# Design review: a 67-residue minibinder for an Agreia endonuclease domain-containing protein

The target is an endonuclease domain-containing protein from Agreia, and the sequence below may be one domain of it.

Target sequence: MIDALIDAVQCQPEEYSVVVIDSALNKGLVTLRQLEAAFERLPRRYTRALGRADGRSQSGTETLVRLRLRALGIRVSLQVRVSGVGYVDLIVGDRFVLECDSRRFHTGHERYHGDRLRDRELIRLGYLPMRLTYEMIMFDWPETLETILSRVRRREHLWPRRSKTGKTAARRTKTRDEDGSS

The starting design is a minibinder of 67 residues, with three helices, a short lead-in at the N-terminus and a loop-like tail at the C-terminus.

Starting design: MILPRRIIRQMKELAHIYEDPDFRSSPDLRRRFDEAFERLRRTAAAEGIYIRSLASLIVLFPDFFPN

Backbone model:
């Protein structure tokens, strides 16, 4: 296994080397210790790729999205548990959920309905869910990225902050003067 | 990394056979898989992508071979 992994990473750009490492860790095919030992004799880019790896990643597309957004300075959390929903693939900021659809090669109608119920529950809880297909990530990344960035630029990936006017000023006044929740 | 569409189609073929519940118990499915895998290896090698084994395939293309 280690030799097959070394061969697989050596022919790849660093970004895809991380995809391969994440996959091997997630599948339990290797341990982090084994990778550290095996990469000692390789160029430094492989140690750097190992530092970017996270075995919680469930798919290659999930890894790629994580890396690309983090390279732009965007805060991304992976495999976050949301009460009432379960684990979501990625959260951008506080509430912008990205689901990397790794099931597209095994399509049955049963997963279609379940995915819609999951999205509805995320919306009810105040999250902004977006499903990313393999094609959107691999073949249409510039348009996909622009859609993600448009939300980030509008700060829609963050929970609303309290305001000094209007609705939040009412909350702020309640929490400071009359309501103990500030 | 952008994969040629013919490699994507061959990967989908392999993934479909691999997921068949009878894959591990059917000599016919295993033979079909092995033939398709050798075709993929040749097509990929022509593009500079070298796939040594099934283990390499699985780690290289995790979106086609989930756990």
């Amino acid at each position: 296994m280690i030799d097959a992994l070394i061969d697989a990473v050596q022919c790849q750009p660093e970004e895809y080397s991380v995809v391969v490492i994440d996959s091997a860790l997630n599948k339990g095919l290797v341990t982090l210790r084994q990778l550290e030992a095996a990469f000692e004799r390789l160029p430094r880019r492989y140690t750097r790729a190992l530092g970017r790896a996270d075995g919680r990643s469930q798919s290659g597309t999930e890894t790629l999205v994580r890396l690309r957004l983090r390279a732009l300075g965007i805060r991304v959390s992976l495999q976050v548990r949301v009460s009432g929903v379960g684990y979501v693939d990625l959260i951008v900021g506080d509430r912008f959920v990205l689901e990397c659809d790794s099931r597209r090669f095994h399509t049955g109608h049963e997963r279609y309905h379940g995915d819609r119920l999951r999205d509805r529950e995320l919306i009810r809880l105040g999250y902004l869910p977006m499903r990313l297909t393999y094609e959107m990530i691999m073949f249409d990344w510039p348009e996909t990225l622009e859609t993600i960035l448009s939300r980030v630029r509008r700060r829609e990936h963050l929970w609303p902050r309290r305001s000094k006017t209007g609705k939040t000023a009412a909350r702020r006044t309640k929490t400071r003067d009359e309501d103990g929740s500030s | 990394m952008i994969l040629p569409r013919r490699i994507i189609r061959q990967m989908k073929e392999l993934a479909h056979i691999y997921e068949d519940p009878d894959f591990r118990s059917s000599p016919d499915l295993r033979r079909r898989f092995d033939e398709a895998f050798e075709r993929l290896r040749r097509t990929a090698a022509a593009e500079g992508i070298y796939i040594r084994s099934l283990a390499s395939l699985i780690v290289l293309f995790p979106d086609f071979f989930p756990n």

Structures and outcomes alike are computed, not measured: each effect below is read from how a structure prediction model scores the interface. For the starting design, the model does not settle on a trustworthy placement against the target, so there are no contacts to describe yet. Each variant is compared with the template, meaning the best design so far, and the template changes only when a variant outranks it.

## Phe64Gln

Phe64 lies in the C-terminal tail. This mutation replaces its large aromatic ring with a polar, uncharged amide. With the template's placement unsettled, nothing reliable can be said about what Phe64 touches.

The variant is a poorer predicted binder, and the starting design remains the template. Gln64 has no dependable placement either, so the contacts cannot explain the drop.

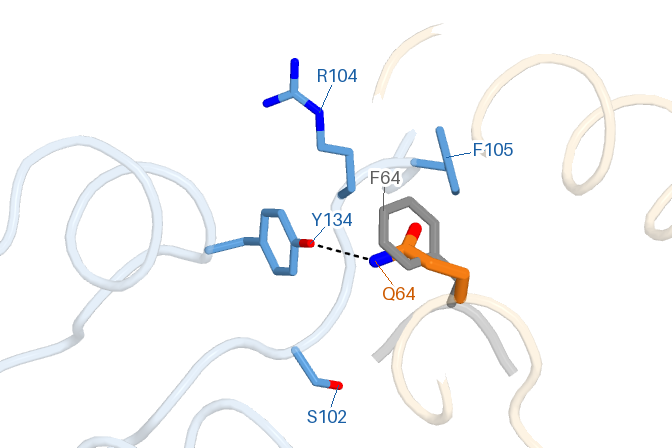
Phe64Gln, with the old side chain in gray, the new one in orange and the target's Ser102, Arg104, Phe105 and Tyr134 in blue. The close-ups each come from a single predicted structure, whose polar contacts are dashed; the discussion ignores those that don't recur across predictions.

## Asn67Asp

Asn67 is the last residue of the tail. The mutation to Asp keeps the size nearly constant but turns a neutral side chain into a negatively charged one. Here too, the template offers no reliable contacts for the old residue.

Predicted binding is reduced, and the template stands. The model still finds no convincing placement, which leaves the effect of the added charge unexplained.

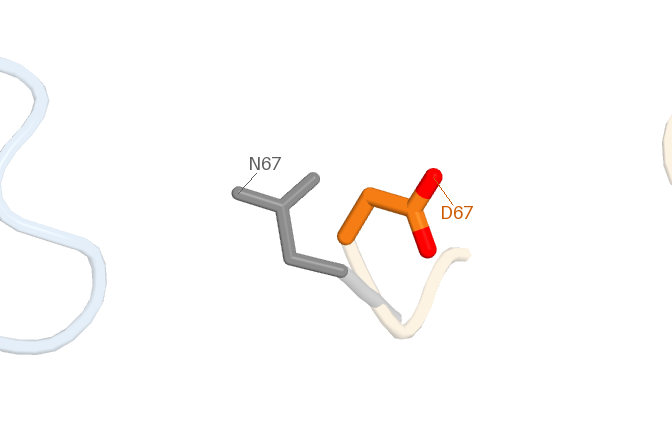
Asn67Asp, with the old binder laid onto the new pose and no target residue close enough to be drawn.

## Ile2Asn, Ile8Phe and Val59Leu

Three mutations arrive together. Ile2Asn puts a polar side chain in the N-terminal lead-in, Ile8Phe puts an aromatic ring on helix 1, and Val59Leu lengthens an aliphatic side chain on helix 3. None of the old residues has a contact that can be trusted.

This variant is a better predicted binder and becomes the template. It also has a pose that can be read. Phe8 lies against the target's Tyr134, Glu135 and Phe139, while Leu59 nestles among the target's Val20, Ser23 and Ala24. Asn2 only grazes the target's Met138 and Trp141. The two larger hydrophobic side chains probably suit these surfaces, but the three mutations cannot be credited separately.

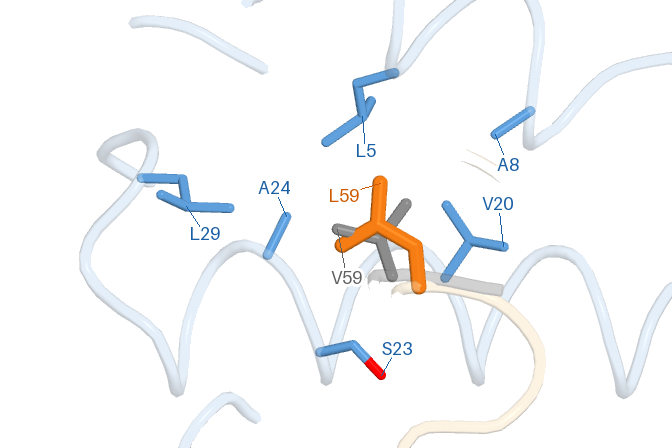
Val59Leu, with the target's Leu5, Ala8, Val20, Ser23, Ala24 and Leu29.

## Leu59Val

This mutation returns position 59 to Val while Asn2 and Phe8 stay. In the template, Leu59 packs against the target's Val20, Ser23 and Ala24.

The result is a poorer predicted binder, so Leu59 is kept. Val59 now meets the target's Met1 instead of its former three neighbors. Nearby, Leu60 loses its packing on the target's Val20, though its backbone gains a hydrogen bond to Tyr16. The binder's Met1 and Pro62 also let go of the target's Pro13 and Val19, respectively. A likely reason is that the shorter Val fills this greasy site less well.

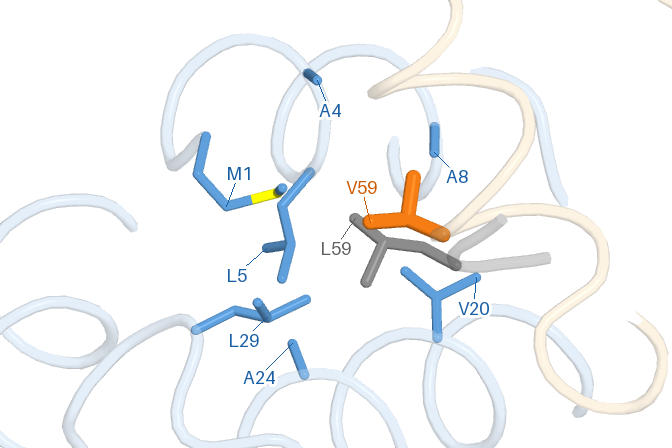
Leu59Val, with the target's Met1, Ala4, Leu5, Ala8, Val20, Ala24 and Leu29.

## Leu3Ser

Leu3 sits at the start of helix 1 and packs on the target's Met138. The mutation to Ser replaces a sizable hydrophobic side chain with a small polar one.

Predicted binding is improved, and Ser3 is carried forward. Ser3 itself has no lasting contact with the target. Its neighbor Pro4 now rests on the target's Phe139, while the binder's Met1 gives up its packing on the target's Pro13 and Tyr16. More contacts vanish than appear, so the contact pattern does not account for the gain.

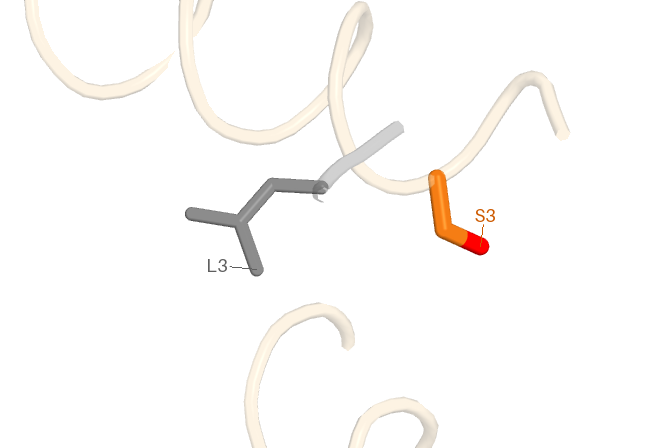
Leu3Ser, with the old binder laid onto the new pose and no target residue close enough to be drawn.

## Ala44Leu

Ala44 is on helix 2 and has no steady contact with the target. The mutation to Leu adds hydrophobic bulk there.

Predicted binding is greatly reduced, and the template keeps Ala44. Leu44 makes no steady contact either, and no other contact changes. The contacts therefore offer no reason for so large a loss.

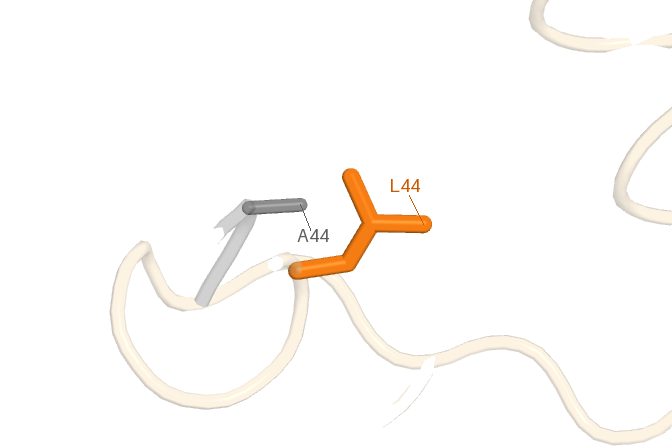
Ala44Leu, with no target residue close enough to be drawn.

## Lys12Met, His16Tyr and Asp63Gln

Two of these mutations are on helix 1, where Lys12 and His16 both pack on the target's Phe105. The third is in the tail. There, Asp63 lies against the target's Ser59, Gly60, Thr61 and Tyr134, and its side chain hydrogen-bonds to the backbone of Gly60 and Thr61 and to the side chain of Thr61.

The variant is a far poorer predicted binder, and all three old residues stay in the template. The pose is no longer dependable, so no new contacts can be described. Replacing the charged Asp63 may disturb its hydrogen bonds, but the mutations were made together and the blame cannot be assigned.

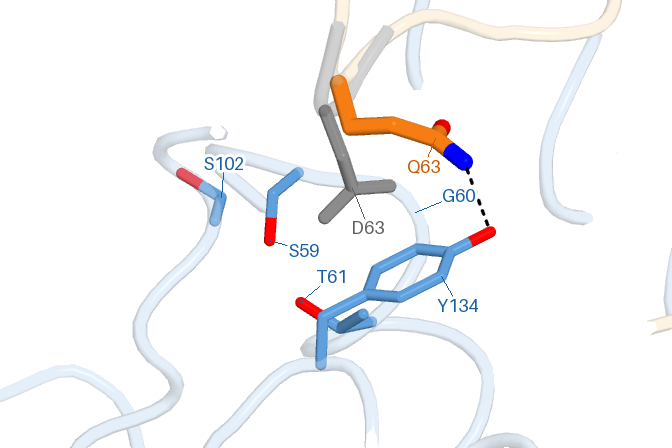
Asp63Gln, with the target's Ser59, Gly60, Thr61, Ser102 and Tyr134.

## Phe64Gln on the current template

The first mutation returns, now in a design with a readable pose. Phe64 packs on the target's Phe105 and Tyr134, and Gln would again replace its ring with an amide.

This time predicted binding is essentially unchanged, and the template keeps Phe64. Gln64 merely brushes Tyr134. Elsewhere, Ser56 gains packing on the target's Ala8 and the backbone of Pro66 gains a hydrogen bond to Lys27, while Pro62 loses its packing on Ser59. The gains may offset the lost aromatic contact.

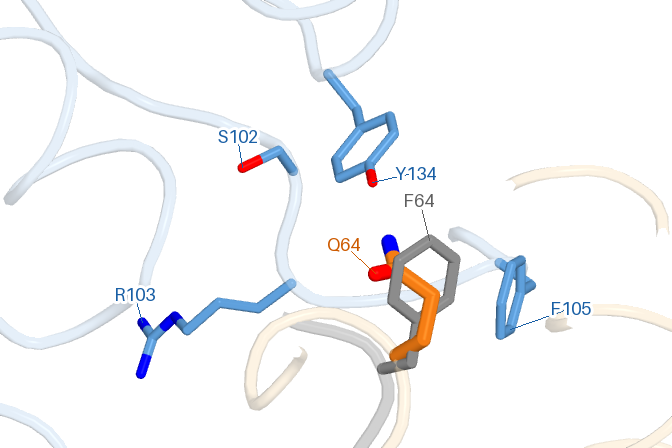
Phe64Gln, with the target's Ser102, Arg103, Phe105 and Tyr134.

## Arg5Asp, Lys12Asn and Leu59Ile

On helix 1, Arg5 packs on the target's Phe139 and Lys12 on its Phe105. Their mutations exchange one positive charge for a negative one and remove another. On helix 3, Leu59 packs on the target's Val20, Ser23 and Ala24, and Ile changes the shape of that side chain while keeping it hydrophobic.

Predicted binding falls a long way, so the template is retained. The trustworthy pose is lost as well, and no new contacts can be read. The charge change on helix 1 is one possible cause, but this variant cannot separate it from the change at position 59.

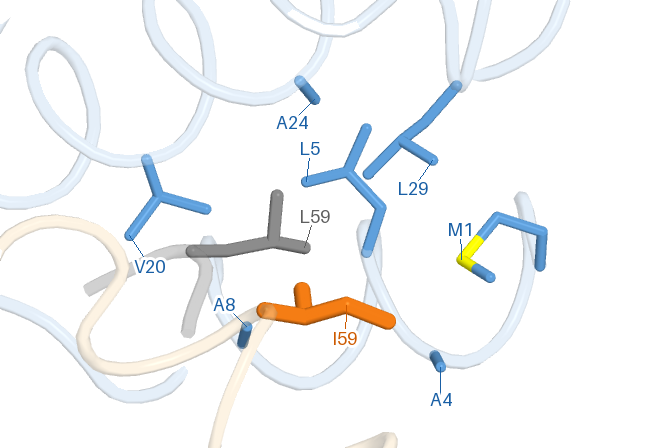
Leu59Ile, with the target's Met1, Ala4, Leu5, Ala8, Val20, Ala24 and Leu29.

## Lys12Thr

Lys12, on helix 1, packs on the target's Phe105. This single mutation replaces its long charged side chain with a short polar one.

Predicted binding is unchanged, and Lys12 remains in the template. Thr12 still packs on Phe105, which suggests that the contact does not depend on the positive charge.

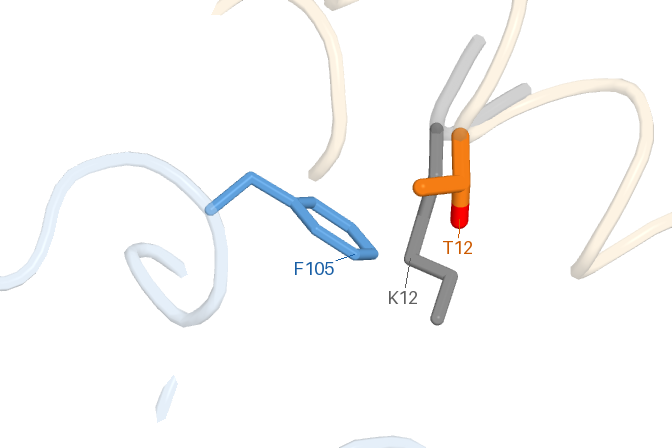
Lys12Thr, with the target's Phe105.

## Tyr50His

Tyr50 lies in the loop before helix 3. It packs on the target's Cys11, and its backbone hydrogen-bonds to Gln12. The mutation to His brings in a smaller, more polar aromatic ring.

The variant is a better predicted binder, and His50 enters the template. It keeps both the packing on Cys11 and the backbone hydrogen bond to Gln12. The only other change is that Asp63 loses its packing on the target's Gly60, so the contacts do not explain the improvement.

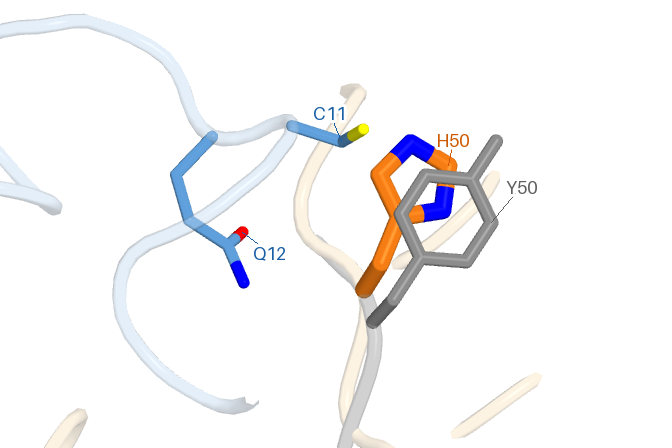
Tyr50His, with the target's Cys11 and Gln12.

## His50Pro

The same loop position changes again, from His to Pro. His50 packs on the target's Cys11, with its backbone hydrogen-bonded to Gln12.

The outcome is a much poorer predicted binder, and the template keeps His50. Pro50 still packs on Cys11, but the backbone hydrogen bond to Gln12 is gone. Ile49 also loses the target's Pro13 and Tyr16, and Arg52 loses its hydrogen bond to the backbone of Asp7. New packing by Lys12 on Phe105, Leu59 on Leu5 and Leu60 on Ala8 does not make up for this. Proline's rigid ring probably disrupts the loop's backbone.

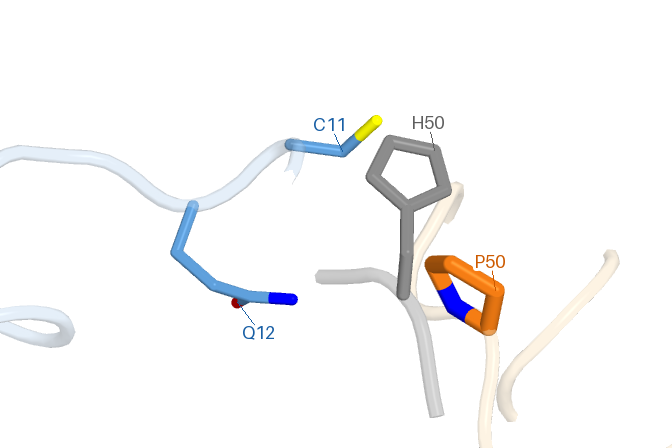
His50Pro, with the target's Cys11 and Gln12.

## Ile7Val, Ser56His and Phe64Gln

Ile7, on helix 1, has no steady contact with the target. Ser56, on helix 3, just reaches the target's Ala8, and Phe64 packs on Phe105 and Tyr134. The mutations trim the first side chain, enlarge the second and remove the ring from the third.

This variant is a far poorer predicted binder, and the template does not change. Val7 still makes no steady contact, and Gln64 only skims Tyr134. His56 packs on the target's Asp7 and Ala8 and hydrogen-bonds to Asp7. Meanwhile, Arg52 loses its hydrogen bonds to the backbone of Asp7 and Gln10, and Ile49 loses Pro13. His56 may be crowding out Arg52, though three mutations are mixed here.

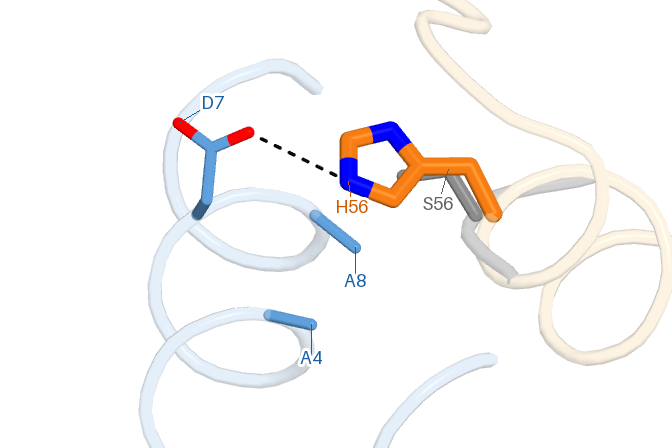
Ser56His, with the target's Ala4, Asp7 and Ala8.

## Pro4Phe, Phe8Met and Asn67Glu

Pro4 and Phe8 are on helix 1. Pro4 packs on the target's Phe139, and Phe8 packs on Tyr134, Glu135 and Phe139. In the tail, the side chain of Asn67 hydrogen-bonds to the target's Lys27. The mutations add a ring at position 4, remove one at position 8 and place a negative charge at position 67.

Predicted binding is reduced, and the old residues are retained. Phe4 reaches both Met138 and Phe139, and Met8 keeps all three of Phe8's neighbors. Glu67 only skims Lys27, without the hydrogen bond, and Pro62 loses Ser59. The weaker hold on Lys27 may contribute, but no single mutation can be held responsible.

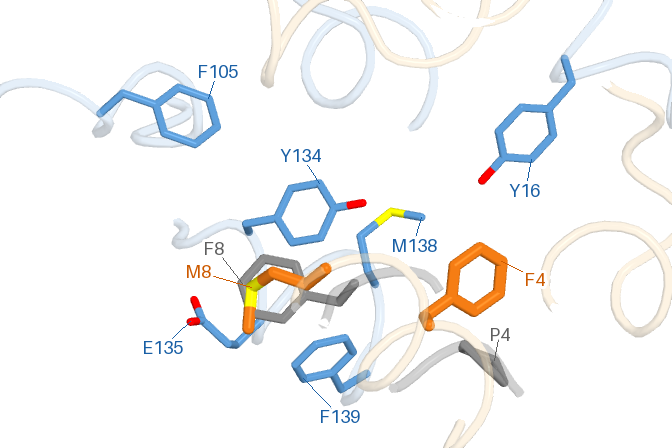
Phe8Met and Pro4Phe, with the target's Tyr16, Phe105, Tyr134, Glu135, Met138 and Phe139.

## Met11Gln, Ser56His and Phe64Gln

Met11, on helix 1, makes no steady contact with the target, and Gln gives it a polar end. The other two mutations are familiar: Ser56 just reaches Ala8, and Phe64 packs on Phe105 and Tyr134.

The variant is a poorer predicted binder, and the template stands. Gln11 gains a hydrogen bond to the target's Tyr134. His56 hydrogen-bonds to Asp7 and to the backbone of Ala4, and packs on Asp7 and Ala8. Gln64 shifts to a glancing touch on Ser102 and Arg104. Arg52 again loses its hydrogen bonds to the backbone of Asp7 and Gln10, a loss that may outweigh the new polar contacts.

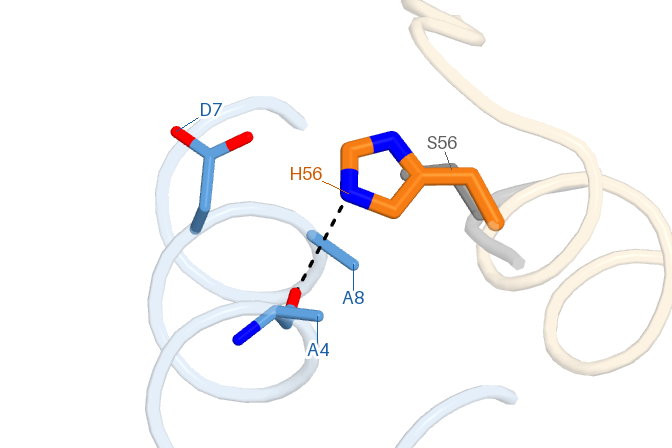
Ser56His, with the target's Ala4, Asp7 and Ala8.

## Ser3Leu, Ser56His and Phe64Gln

Ser3Leu restores the original residue at the start of helix 1, where Ser3 has no steady contact. It is joined by Ser56His, at a position that just reaches Ala8, and Phe64Gln, at one that packs on Phe105 and Tyr134.

Predicted binding drops sharply, and the template keeps all three old residues. This happens despite several new contacts. Leu3 packs on the target's Phe139 and forms a backbone-to-backbone hydrogen bond with Met138. The binder's Met1 packs on Pro13 and hydrogen-bonds through its backbone to Arg68, and Asn2 hydrogen-bonds to the backbone of Phe139. His56 engages Asp7 and Ala8, and Gln64 still packs on Phe105 and Tyr134. Against that, Pro4 loses Phe139 and Arg52 loses the backbone of Asp7 and Gln10. The loss of Arg52's hydrogen bonds is a plausible factor, but the contacts do not settle the matter.

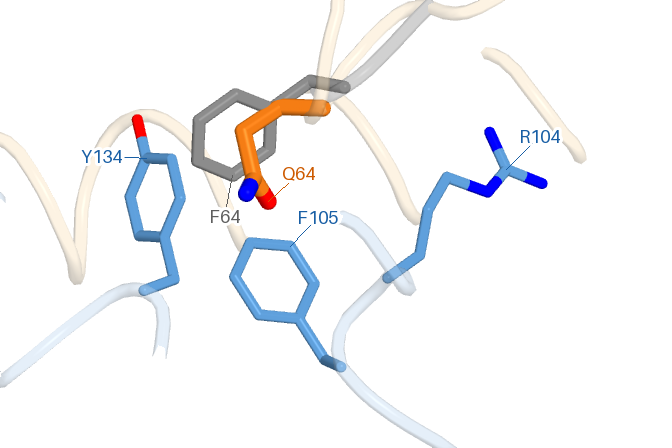
Phe64Gln, with the target's Arg104, Phe105 and Tyr134.

## Ser56His alone

Here the helix 3 mutation stands by itself. Ser56 is small and only just reaches the target's Ala8, whereas His is larger and aromatic.

The single mutation gives a poorer predicted binder, and Ser56 stays. His56 packs on Asp7 and Ala8, yet Arg52 loses its hydrogen bonds to the backbone of Asp7 and Gln10. The bulkier side chain probably costs more at Arg52 than it earns on its own.

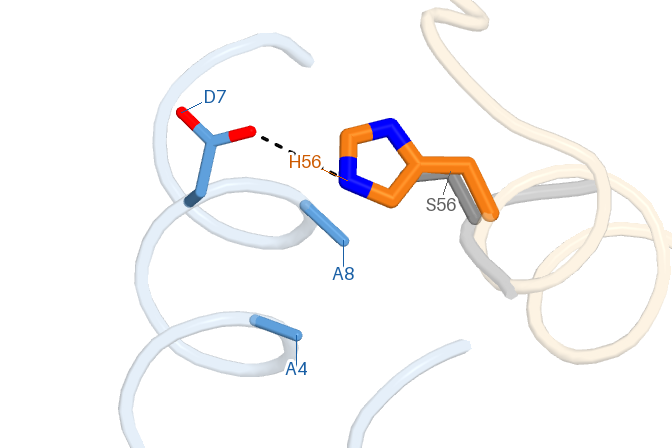
Ser56His, with the target's Ala4, Asp7 and Ala8.

## Ile7Val alone

Ile7, on helix 1, makes no steady contact with the target, and Val is slightly smaller but still hydrophobic.

Predicted binding is unchanged, and the template keeps Ile7. Val7 makes no steady contact either, although Lys12 now packs on Phe105. So mild a change at a position without steady contacts would be expected to matter little.

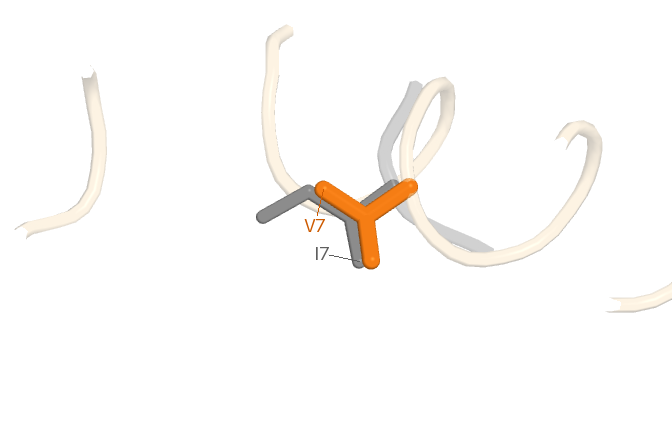
Ile7Val, with no target residue close enough to be drawn.

## The final design

The best design is the template that took in Tyr50His. It differs from the start by Ile2Asn, Leu3Ser, Ile8Phe, Tyr50His and Val59Leu, and it is a far better predicted binder than the starting design.

Final design: MNSPRRIFRQMKELAHIYEDPDFRSSPDLRRRFDEAFERLRRTAAAEGIHIRSLASLILLFPDFFPN

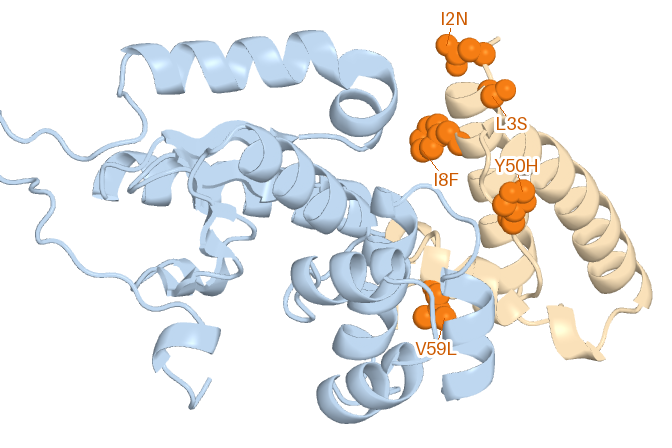
The whole final complex, with the target in pale blue, the binder in pale orange and the side chains that differ from the start as orange spheres.

## What this target wants from a binder

The predictions favor a binder that covers three patches. On the first, the target's Tyr134, Glu135 and Phe139 meet helix 1 through Pro4, Arg5 and Phe8. Hydrophobic or aromatic side chains appear to suit this patch, although positions 4 and 8 were only ever changed alongside others. Position 3 does better with Ser than with Leu, for reasons the contacts do not show.

The second patch is largely greasy, formed by the target's Tyr16, Val19, Val20, Ser23 and Ala24. Leu59, Leu60 and Pro62 cover it. Leu is favored over Val at position 59, while Ile was tested only in a combination that lost its pose.

The third patch relies on hydrogen bonds. In the loop before helix 3, position 50 favors His over Tyr and tolerates Pro very badly, and its backbone should stay free to bond with Gln12. Arg52 should keep its hold on the backbone of Asp7 and Gln10. That argues for a small residue at position 56, since every variant with His there loses both of those bonds and ranks lower.

In the tail, Asp63 hydrogen-bonds to Gly60, Thr61 and Ser102, and Asn67 to Lys27. Both look worth keeping, though the evidence is thin: Asp63 was changed only in a combination, and acidic replacements at 67 fared worse either without a readable pose or in company. Phe64 is less certain, because Gln there was harmful in the starting design but neutral when tried alone later. Lys12 accepts Thr, and Ile7 accepts Val. Added bulk at Ala44 is best avoided, even though that residue makes no steady contact with the target.